Swaps in a minibinder against a putative Variovorax antitoxin

The target was a putative toxin-antitoxin system antitoxin component from an unclassified Variovorax.

Target sequence: MAIPARTFHRRQQKAETLSATETDRVLRIVRIASHAAQVFGSEEKARRWLSKDNRMLGATPLQMLSTDAGAHEVEAELNRIEFGDFA

Starting binder, 93 residues: SPEEEAEFLRRFLTAAVRLMKRKRNDPSFTEEDLIREVQRAGEELAAEQGREFSFEDLVAFFRRLAALAGIDFILDILEELFGDQFDRLFPDQ

Predicted complex (target, then binder):
């Protein structure tokens, strides 16, 4: 018998699977973080922008990402920065 | 079904983030290894559910996300937002 014991034990010790809410949060965070890196041209600039208080948002973008509504606000702000406000 | 698609996504994303963490922590684990192992995880999960083609779209989507932003940057943001729960959800190898 050459089947490793790890296969059997892994099913028993499988780490927690993300909840639906956690899944949505992870996907949104990844998308928005990647979008910020593209908009600002570097991960360093994106990290600074995400971590600083933002007058348009009323909080840091990172704090806003903790909720669905806040994440939509952050993404709207990134779109305004990326595409500008032209009438 | 919507429930099966949601369960697939949850399990696939959990596995993918763990593999991203392995990529960060293991110098011998390359980006090609990450892509291959994410694809294999998705295929295994799809087979358990009798699903086929939506898995390829999810794998391609995840590949683009990893290629667009550095893995370390993505993981740092996730760690900040999940706090103590990050290591519980995505334990070290």
């Amino acid at each position: 018998m050459a089947i490793p014991a790890r296969t059997f034990h892994r099913r028993q010790q499988k780490a927690e699977t993300l909840s639906a809410t956690e899944t949505d949060r992870v996907l949104r965070i990844v998308r928005i973080a990647s979008h910020a890196a593209q908009v600002f041209g570097s991960e360093e600039k994106a990290r600074r922008w995400l971590s600083k208080d933002n007058r348009m948002l009323g909080a840091t973008p990172l704090q806003m990402l903790s909720t669905d509504a806040g994440a939509h606000e952050v993404e709207a702000e990134l779109n305004r920065i990326e595409f500008g406000d032209f009438a | 079904s919507p429930e099966e698609e949601a369960e697939f996504l949850r399990r696939f994303l959990t596995a993918a983030v763990r593999l991203m963490k392995r990529k960060r922590n293991d110098p011998s684990f390359t980006e090609e290894d990450l892509i291959r192992e994410v694809q294999r995880a998705g295929e295994e999960l799809a087979a358990e559910q009798g699903r086929e083609f939506s898995f390829e779209d999810l794998v391609a989507f995840f590949r683009r996300l990893a290629a667009l932003a550095g893995i370390d940057f993505i993981l740092d943001i996730l760690e900040e937002l999940f706090g103590d729960q990050f290591d519980r959800l995505f334990p070290d190898q």

All structures and binding changes described here were computed by a model, and none was measured.

The predicted interface for I74M+R88E was likely worse than that of the starting design. Binder Ile74 had rested against target Val30, and binder Arg88 had formed a salt bridge with target Glu16. A glutamate at 88 could repel that partner, but the variant could not be placed reliably on the target, so the cause stayed uncertain.

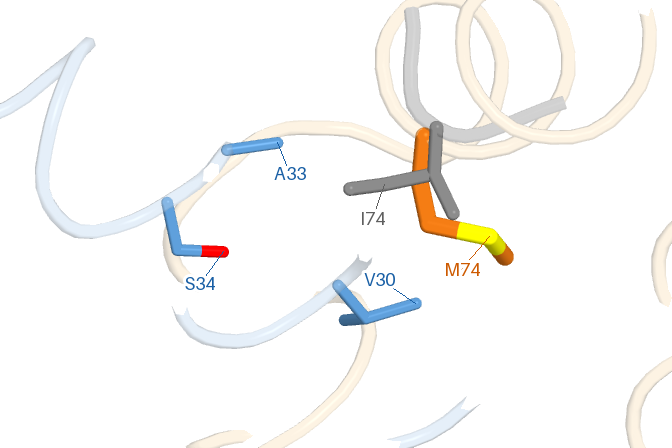
I74M near target Val30, Ala33 and Ser34, with the old side chain gray, the new one orange and target residues blue. In every panel, a dashed line is a polar contact in that particular model; some don't hold up in repeat predictions, and the text doesn't count them.

For the binder carrying F73L+D76I, predicted association was on par with the starting design. In helix 4, Leu73 kept the phenylalanine's contacts with target Ala33, Glu43, Arg47 and Leu50. Ile76 lay against target Arg47 where the aspartate had made a salt bridge. Neither the ring nor that charge pair appeared essential.

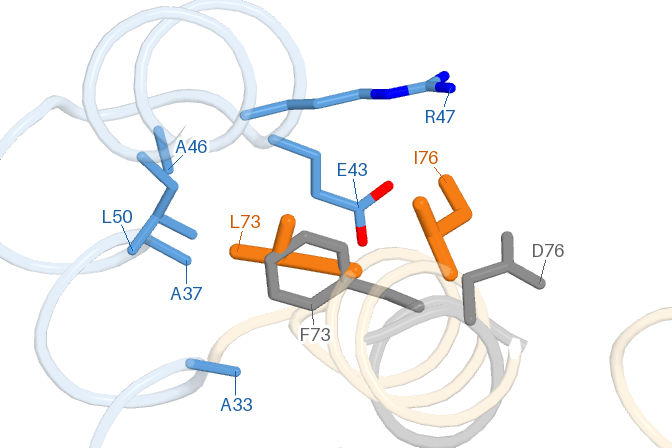
F73L+D76I with target Ala33, Ala37, Glu43, Ala46, Arg47 and Leu50.

The Q49T+L68R variant was predicted to bind better and became the best design so far. In binder helix 3, Leu68 had only grazed target Gln38, whereas the longer, polar arginine hydrogen-bonded to it. Binder position 49 stayed off the interface, and binder Phe61 and Leu78 gained contact with target Val30. The new bond or the added packing may have helped, but neither swap was tested alone.

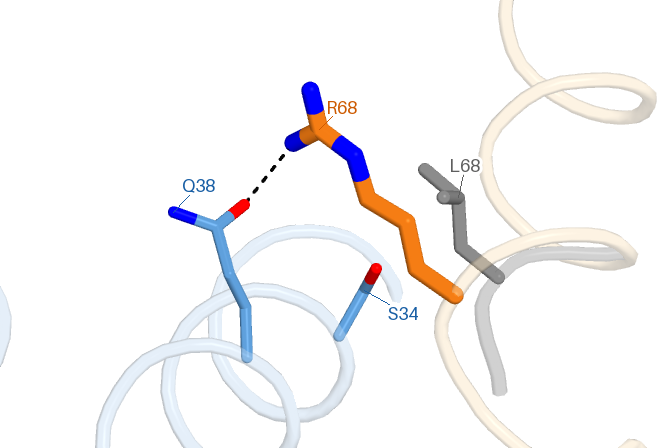
L68R with target Ser34 and Gln38.

With R51G+F73L, the binder ended up binding about as well as before in the model, and the swaps were not kept. Binder loop position 51 had no lasting target contact either way. Leu73 lost touch with target Ala46 but held the ring's other neighbors and added a backbone hydrogen bond to target Glu43. Leucine again seemed an adequate substitute.

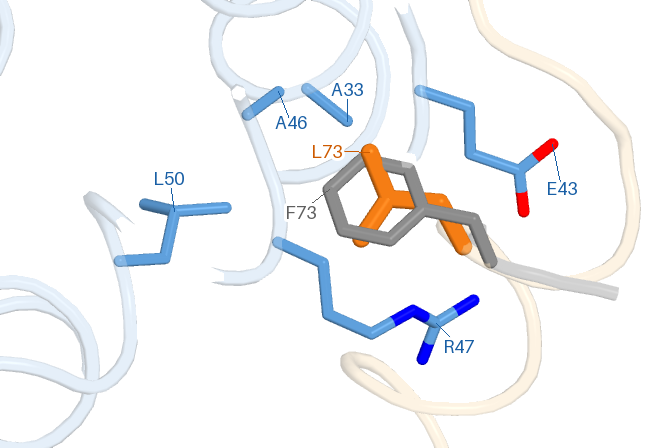
F73L with target Ala33, Glu43, Ala46, Arg47 and Leu50, the old binder overlaid on the new pose.

F55V+L81A was a stronger predicted binder than the best design so far and replaced it. Binder position 55 lay away from the target. In helix 4, Ala81 gave up the leucine's contact with target Leu65 but kept target Ile29 and Leu62, along with a backbone hydrogen bond to target Arg25. Neighboring binder Ile77 gained packing on target Ile29 and Arg47. A smaller side chain may have let the helix settle better, though an indirect effect of Val55 was also possible.

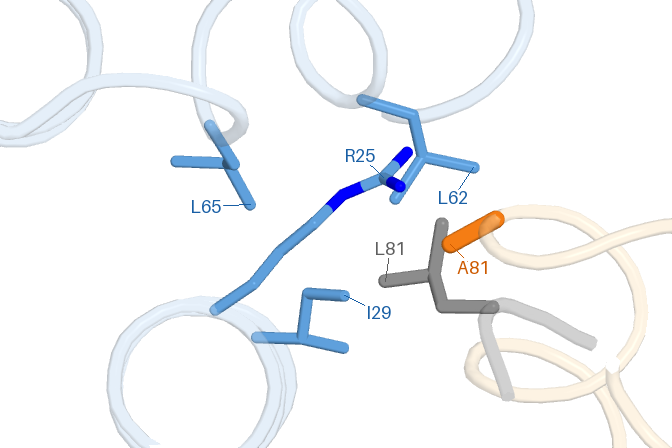
L81A with target Arg25, Ile29, Leu62 and Leu65.

The R68N+A81P variant was expected to bind less tightly than the best design so far. Asn68 lost the hydrogen bond to target Gln38 and only brushed target Glu43. Pro81 still touched target Ile29, but traded Leu62 for Leu65 and Ser66 and lost the backbone bond to Arg25. Proline fits poorly within helices, so it may have distorted this stretch.

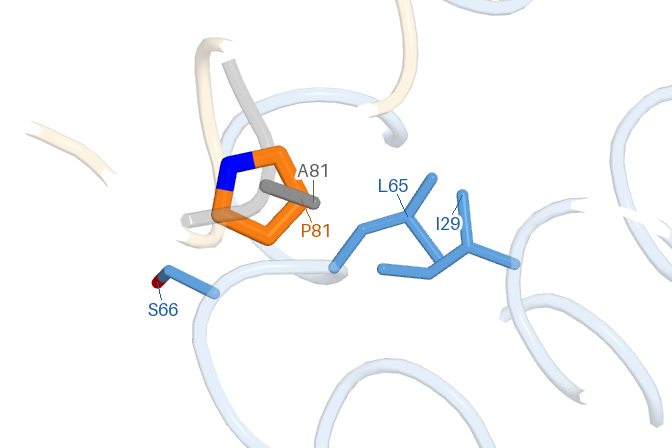
A81P with target Ile29, Leu65 and Ser66, the old binder overlaid on the new pose.

The modelled interface for R22E+F82Y was likely worse than that of the best design so far. Binder position 22 made no lasting target contact. At the end of helix 4, Phe82 had lain against target Glu22, Arg25 and Val26, while the tyrosine left Glu22 and reached Ile29. Binder Arg18 and Arg88 also lost their salt bridges. The added hydroxyl may have forced a less favorable fit.

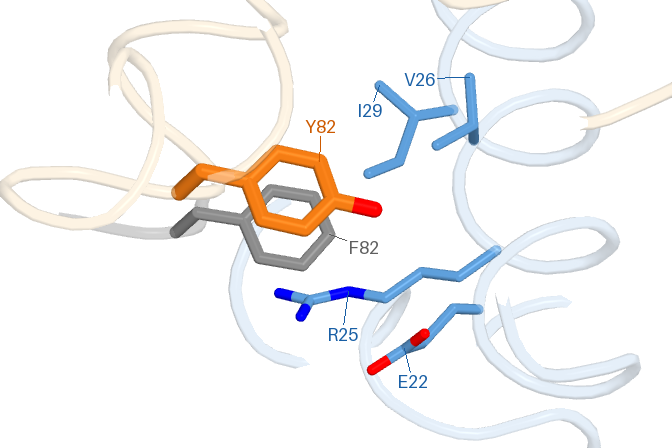
F82Y with target Glu22, Arg25, Val26 and Ile29.

For the binder carrying R68D, computed association was level with the best design so far. Asp68 lost the hydrogen bond to target Gln38 and found no other steady partner. Even a charge reversal was tolerated, which suggested that this bond contributed little and did not by itself explain the earlier gain from Q49T+L68R.

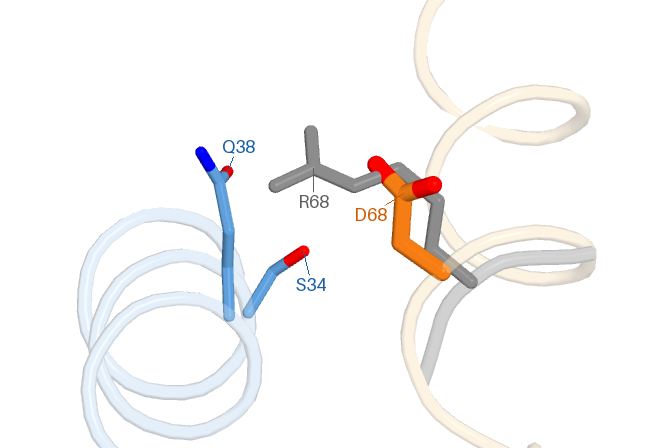
R68D with target Ser34 and Gln38.

The L13N+F82L variant was predicted to bind worse. In helix 1, Asn13 still touched target Leu27, but set a polar amide against a hydrophobic side chain. Leu82 left target Glu22, Arg25 and Val26 and touched only Ile29. Binder Leu9 also lost target Leu27. Either swap could have loosened the packing.

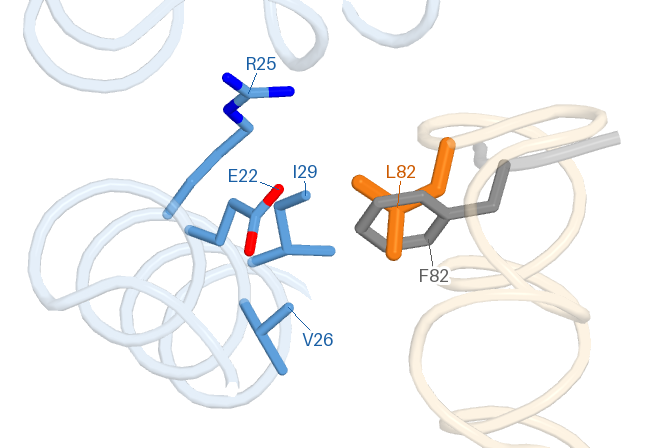
F82L with target Glu22, Arg25, Val26 and Ile29.

With E44Q+A69S, predicted binding ended up much as before, and the swaps were dropped. Binder position 44 was off the interface. In helix 3, Ala69 had rested on target Ser34, whereas the serine only skimmed target Glu43. That small contact appeared dispensable, as did the salt bridge from binder Arg18 to target Glu16, which also disappeared.

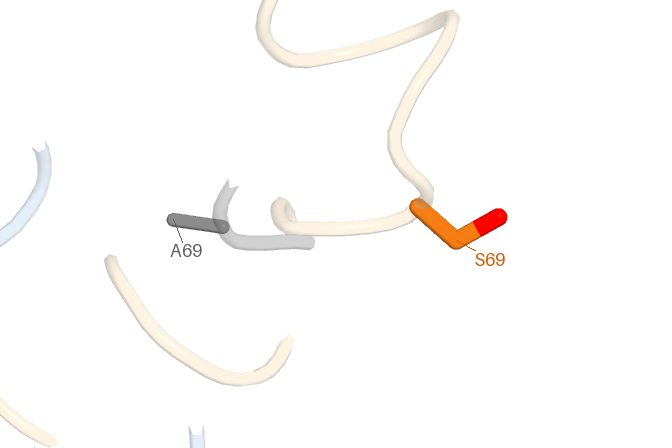
A69S, with the old binder overlaid on the new pose and no target residue close enough to draw.

In the model, R88Y was as effective a binder as the best design so far. Arg88, in the binder's C-terminal loop, had by then been paired with target Glu22, and the tyrosine made no lasting contact. The salt bridge seemed to be worth little, perhaps because water competes well for charges on a flexible loop.

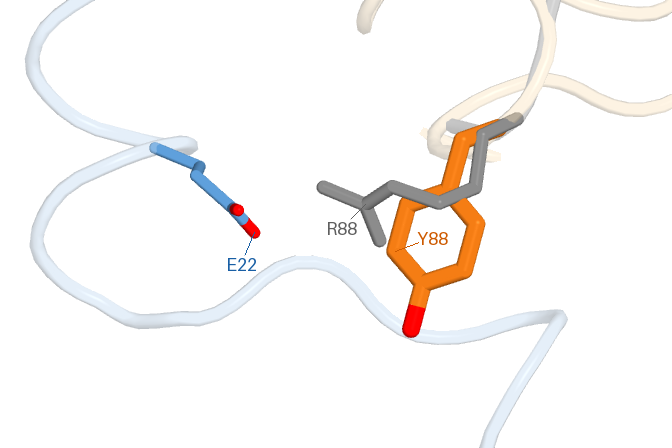
R88Y with target Glu22.

The F73I+L78Q variant was expected to bind far less tightly than the best design so far, and no reliable pose emerged. Binder Phe73 had covered target Ala33, Ala37, Glu43, Ala46 and Arg47, and binder Leu78 had sat on target Val26 and Ile29. A polar glutamine on that hydrophobic patch was a plausible cause. However, isoleucine branches closer to the backbone than the leucine tolerated at 73, and it may also have fitted badly.

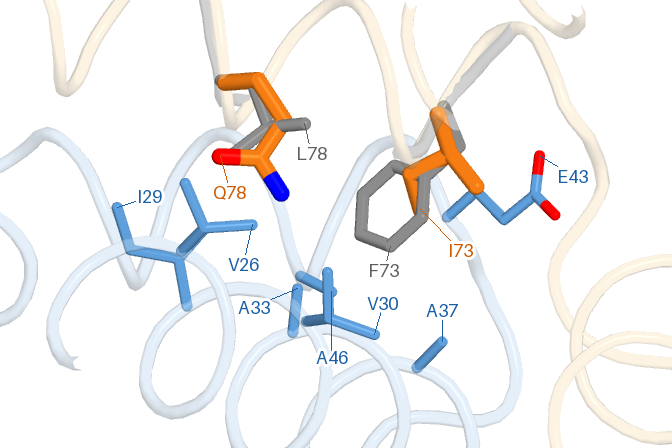
F73I+L78Q overlaid on the earlier design's pose, with target Val26, Ile29, Val30, Ala33, Ala37, Glu43 and Ala46.

The predicted interface for A15E+A81R was likely far worse than that of the best design so far. Binder position 15 stayed clear of the target. Arg81 brought its positive charge close to target Arg25, and lost the alanine's backbone bond to that residue and its contact with target Leu62. Repulsion and bulk probably both hurt at a site that had suited a small, neutral residue.

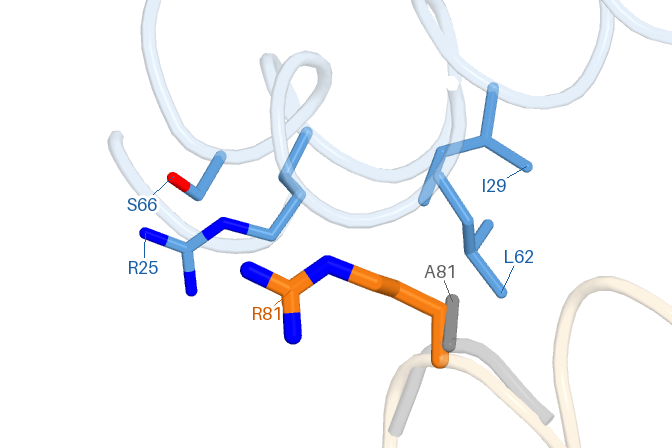
A81R with target Arg25, Ile29, Leu62 and Ser66.

For the binder carrying A41I+E80P, modelled association matched the best design so far, which stayed in place. Binder position 41 was off the interface. Pro80 lost the glutamate's hydrogen bond to target Ser51 but stayed against target Leu62, while binder Phe73 and Ala81 picked up target Leu50 and Leu65, respectively. The contacts did not explain why proline was tolerated here when the variant with proline at 81 had fared worse.

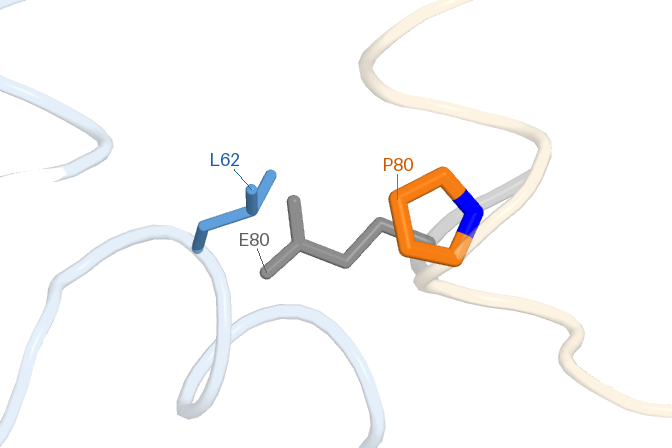
E80P with target Leu62, the old binder overlaid on the new pose.

The R11F+F82Y variant was predicted to bind worse. In helix 1, Phe11 removed a like-charge approach to target Arg10 and touched target Thr17. Tyr82 again shifted from target Glu22 toward Ile29, while binder Ile77 lost target Ile29 and binder Leu78 lost target Val26. A second setback with a different companion swap pointed toward the tyrosine, which may have crowded its helix neighbors off the hydrophobic patch.

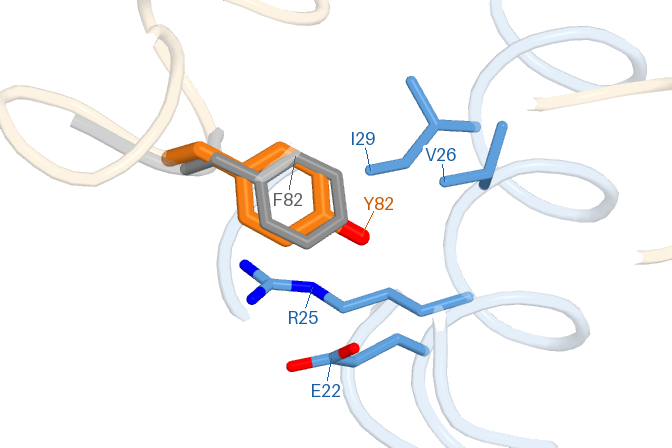
F82Y with target Glu22, Arg25, Val26 and Ile29.

With R68Q, the binder ended up with about the same predicted binding as before. Gln68 only grazed target Ser34 and Gln38, without the arginine's hydrogen bond. As with aspartate, the result suggested a permissive position at the rim of the interface.

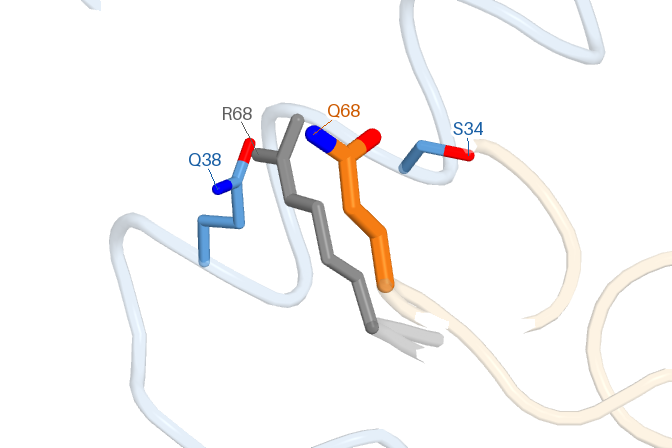
R68Q with target Ser34 and Gln38.

F82E+Q93M was computed to be as effective a binder as the best design so far and was not kept. The binder's terminal residue 93 had no lasting target contact. Glu82 replaced the ring's packing with a salt bridge to target Arg25, and binder Leu13 gained target Leu18, Thr23 and Val26. These gains may have offset the lost ring, so position 82 apparently did not have to be hydrophobic.

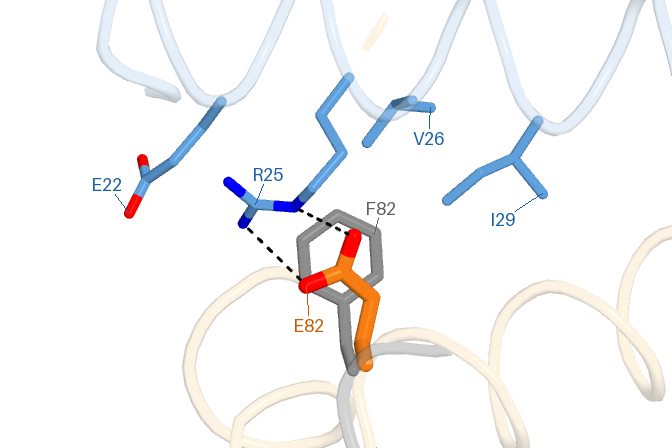
F82E with target Glu22, Arg25, Val26 and Ile29.

The E48L+R88K variant was expected to bind about as tightly as the best design so far, which was retained. Leu48, in helix 2, lost a salt bridge to target Arg10. Lys88 kept a positive charge but did not maintain the pairing with target Glu22. Both peripheral charge pairs seemed expendable.

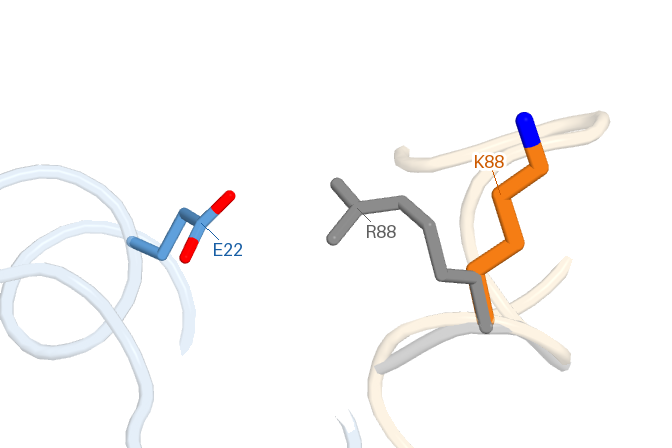
R88K with target Glu22.

The predicted interface for Q85R was likely far better than that of the best design so far, and the swap was kept. Gln85, in the loop after helix 4, had made no lasting target contact, whereas the arginine formed salt bridges with both target Glu16 and Glu22. Binder Arg88 now paired with target Glu16 through both side chain and backbone, while binder Arg18 lost its bridge to that residue. Spanning two carboxylates may have anchored the loop as a single salt bridge had not.

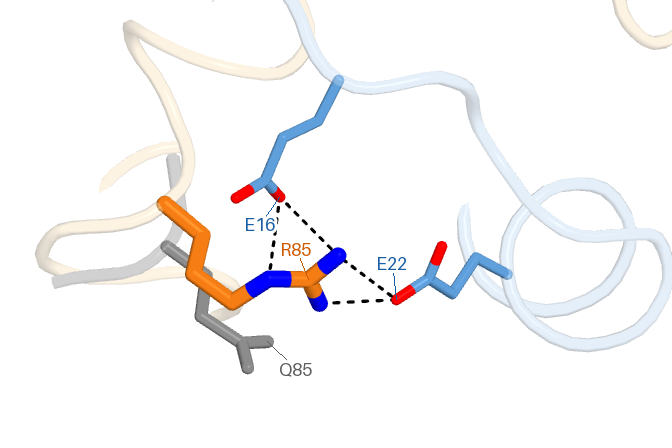
Q85R with target Glu16 and Glu22.

This variant was the best design overall. It carried Q49T+F55V+L68R+L81A+Q85R and was predicted to bind far better than the starting design, with a confidently modelled interface.

Final binder: SPEEEAEFLRRFLTAAVRLMKRKRNDPSFTEEDLIREVQRAGEELAAETGREFSVEDLVAFFRRLAARAGIDFILDILEEAFGDRFDRLFPDQ

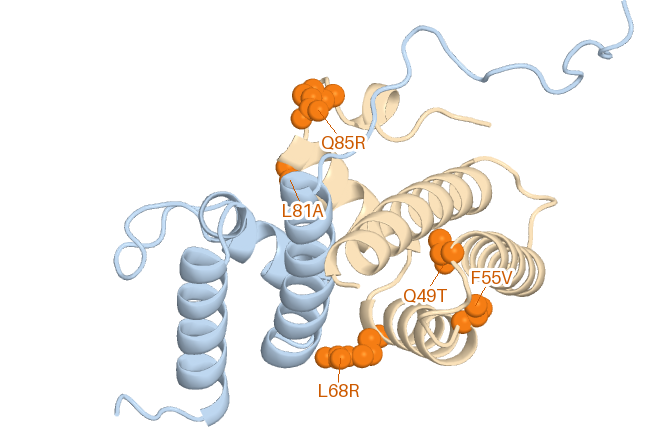
The whole final complex, with the target pale blue, the binder pale orange and side chains that differ from the start shown as orange spheres.

Overall, the predictions favored hydrophobic cover for the target helix bearing Val26, Leu27, Ile29, Val30 and Ala33. Binder Leu9, Leu13, Phe61, Leu65, Ile77 and Leu78 supplied it, and binder Phe73 extended it toward target Ala46 and Arg47, where leucine also served. Beside target Arg25, the predictions favored a small, neutral residue at binder position 81, and either phenylalanine or a charge-pairing glutamate at 82. The clearest gain from a single swap was arginine at binder position 85, reaching target Glu16 and Glu22. Binder positions 68, 69, 76, 80 and 88 tolerated the loss of their contacts or polar bonds.

The predictions disfavored variants with polar residues at binder positions 13 or 78, isoleucine at 73, arginine or proline at 81, tyrosine or leucine at 82, or methionine at 74 together with glutamate at 88. Each of these came in a pair of swaps, so the individual blame remained an inference.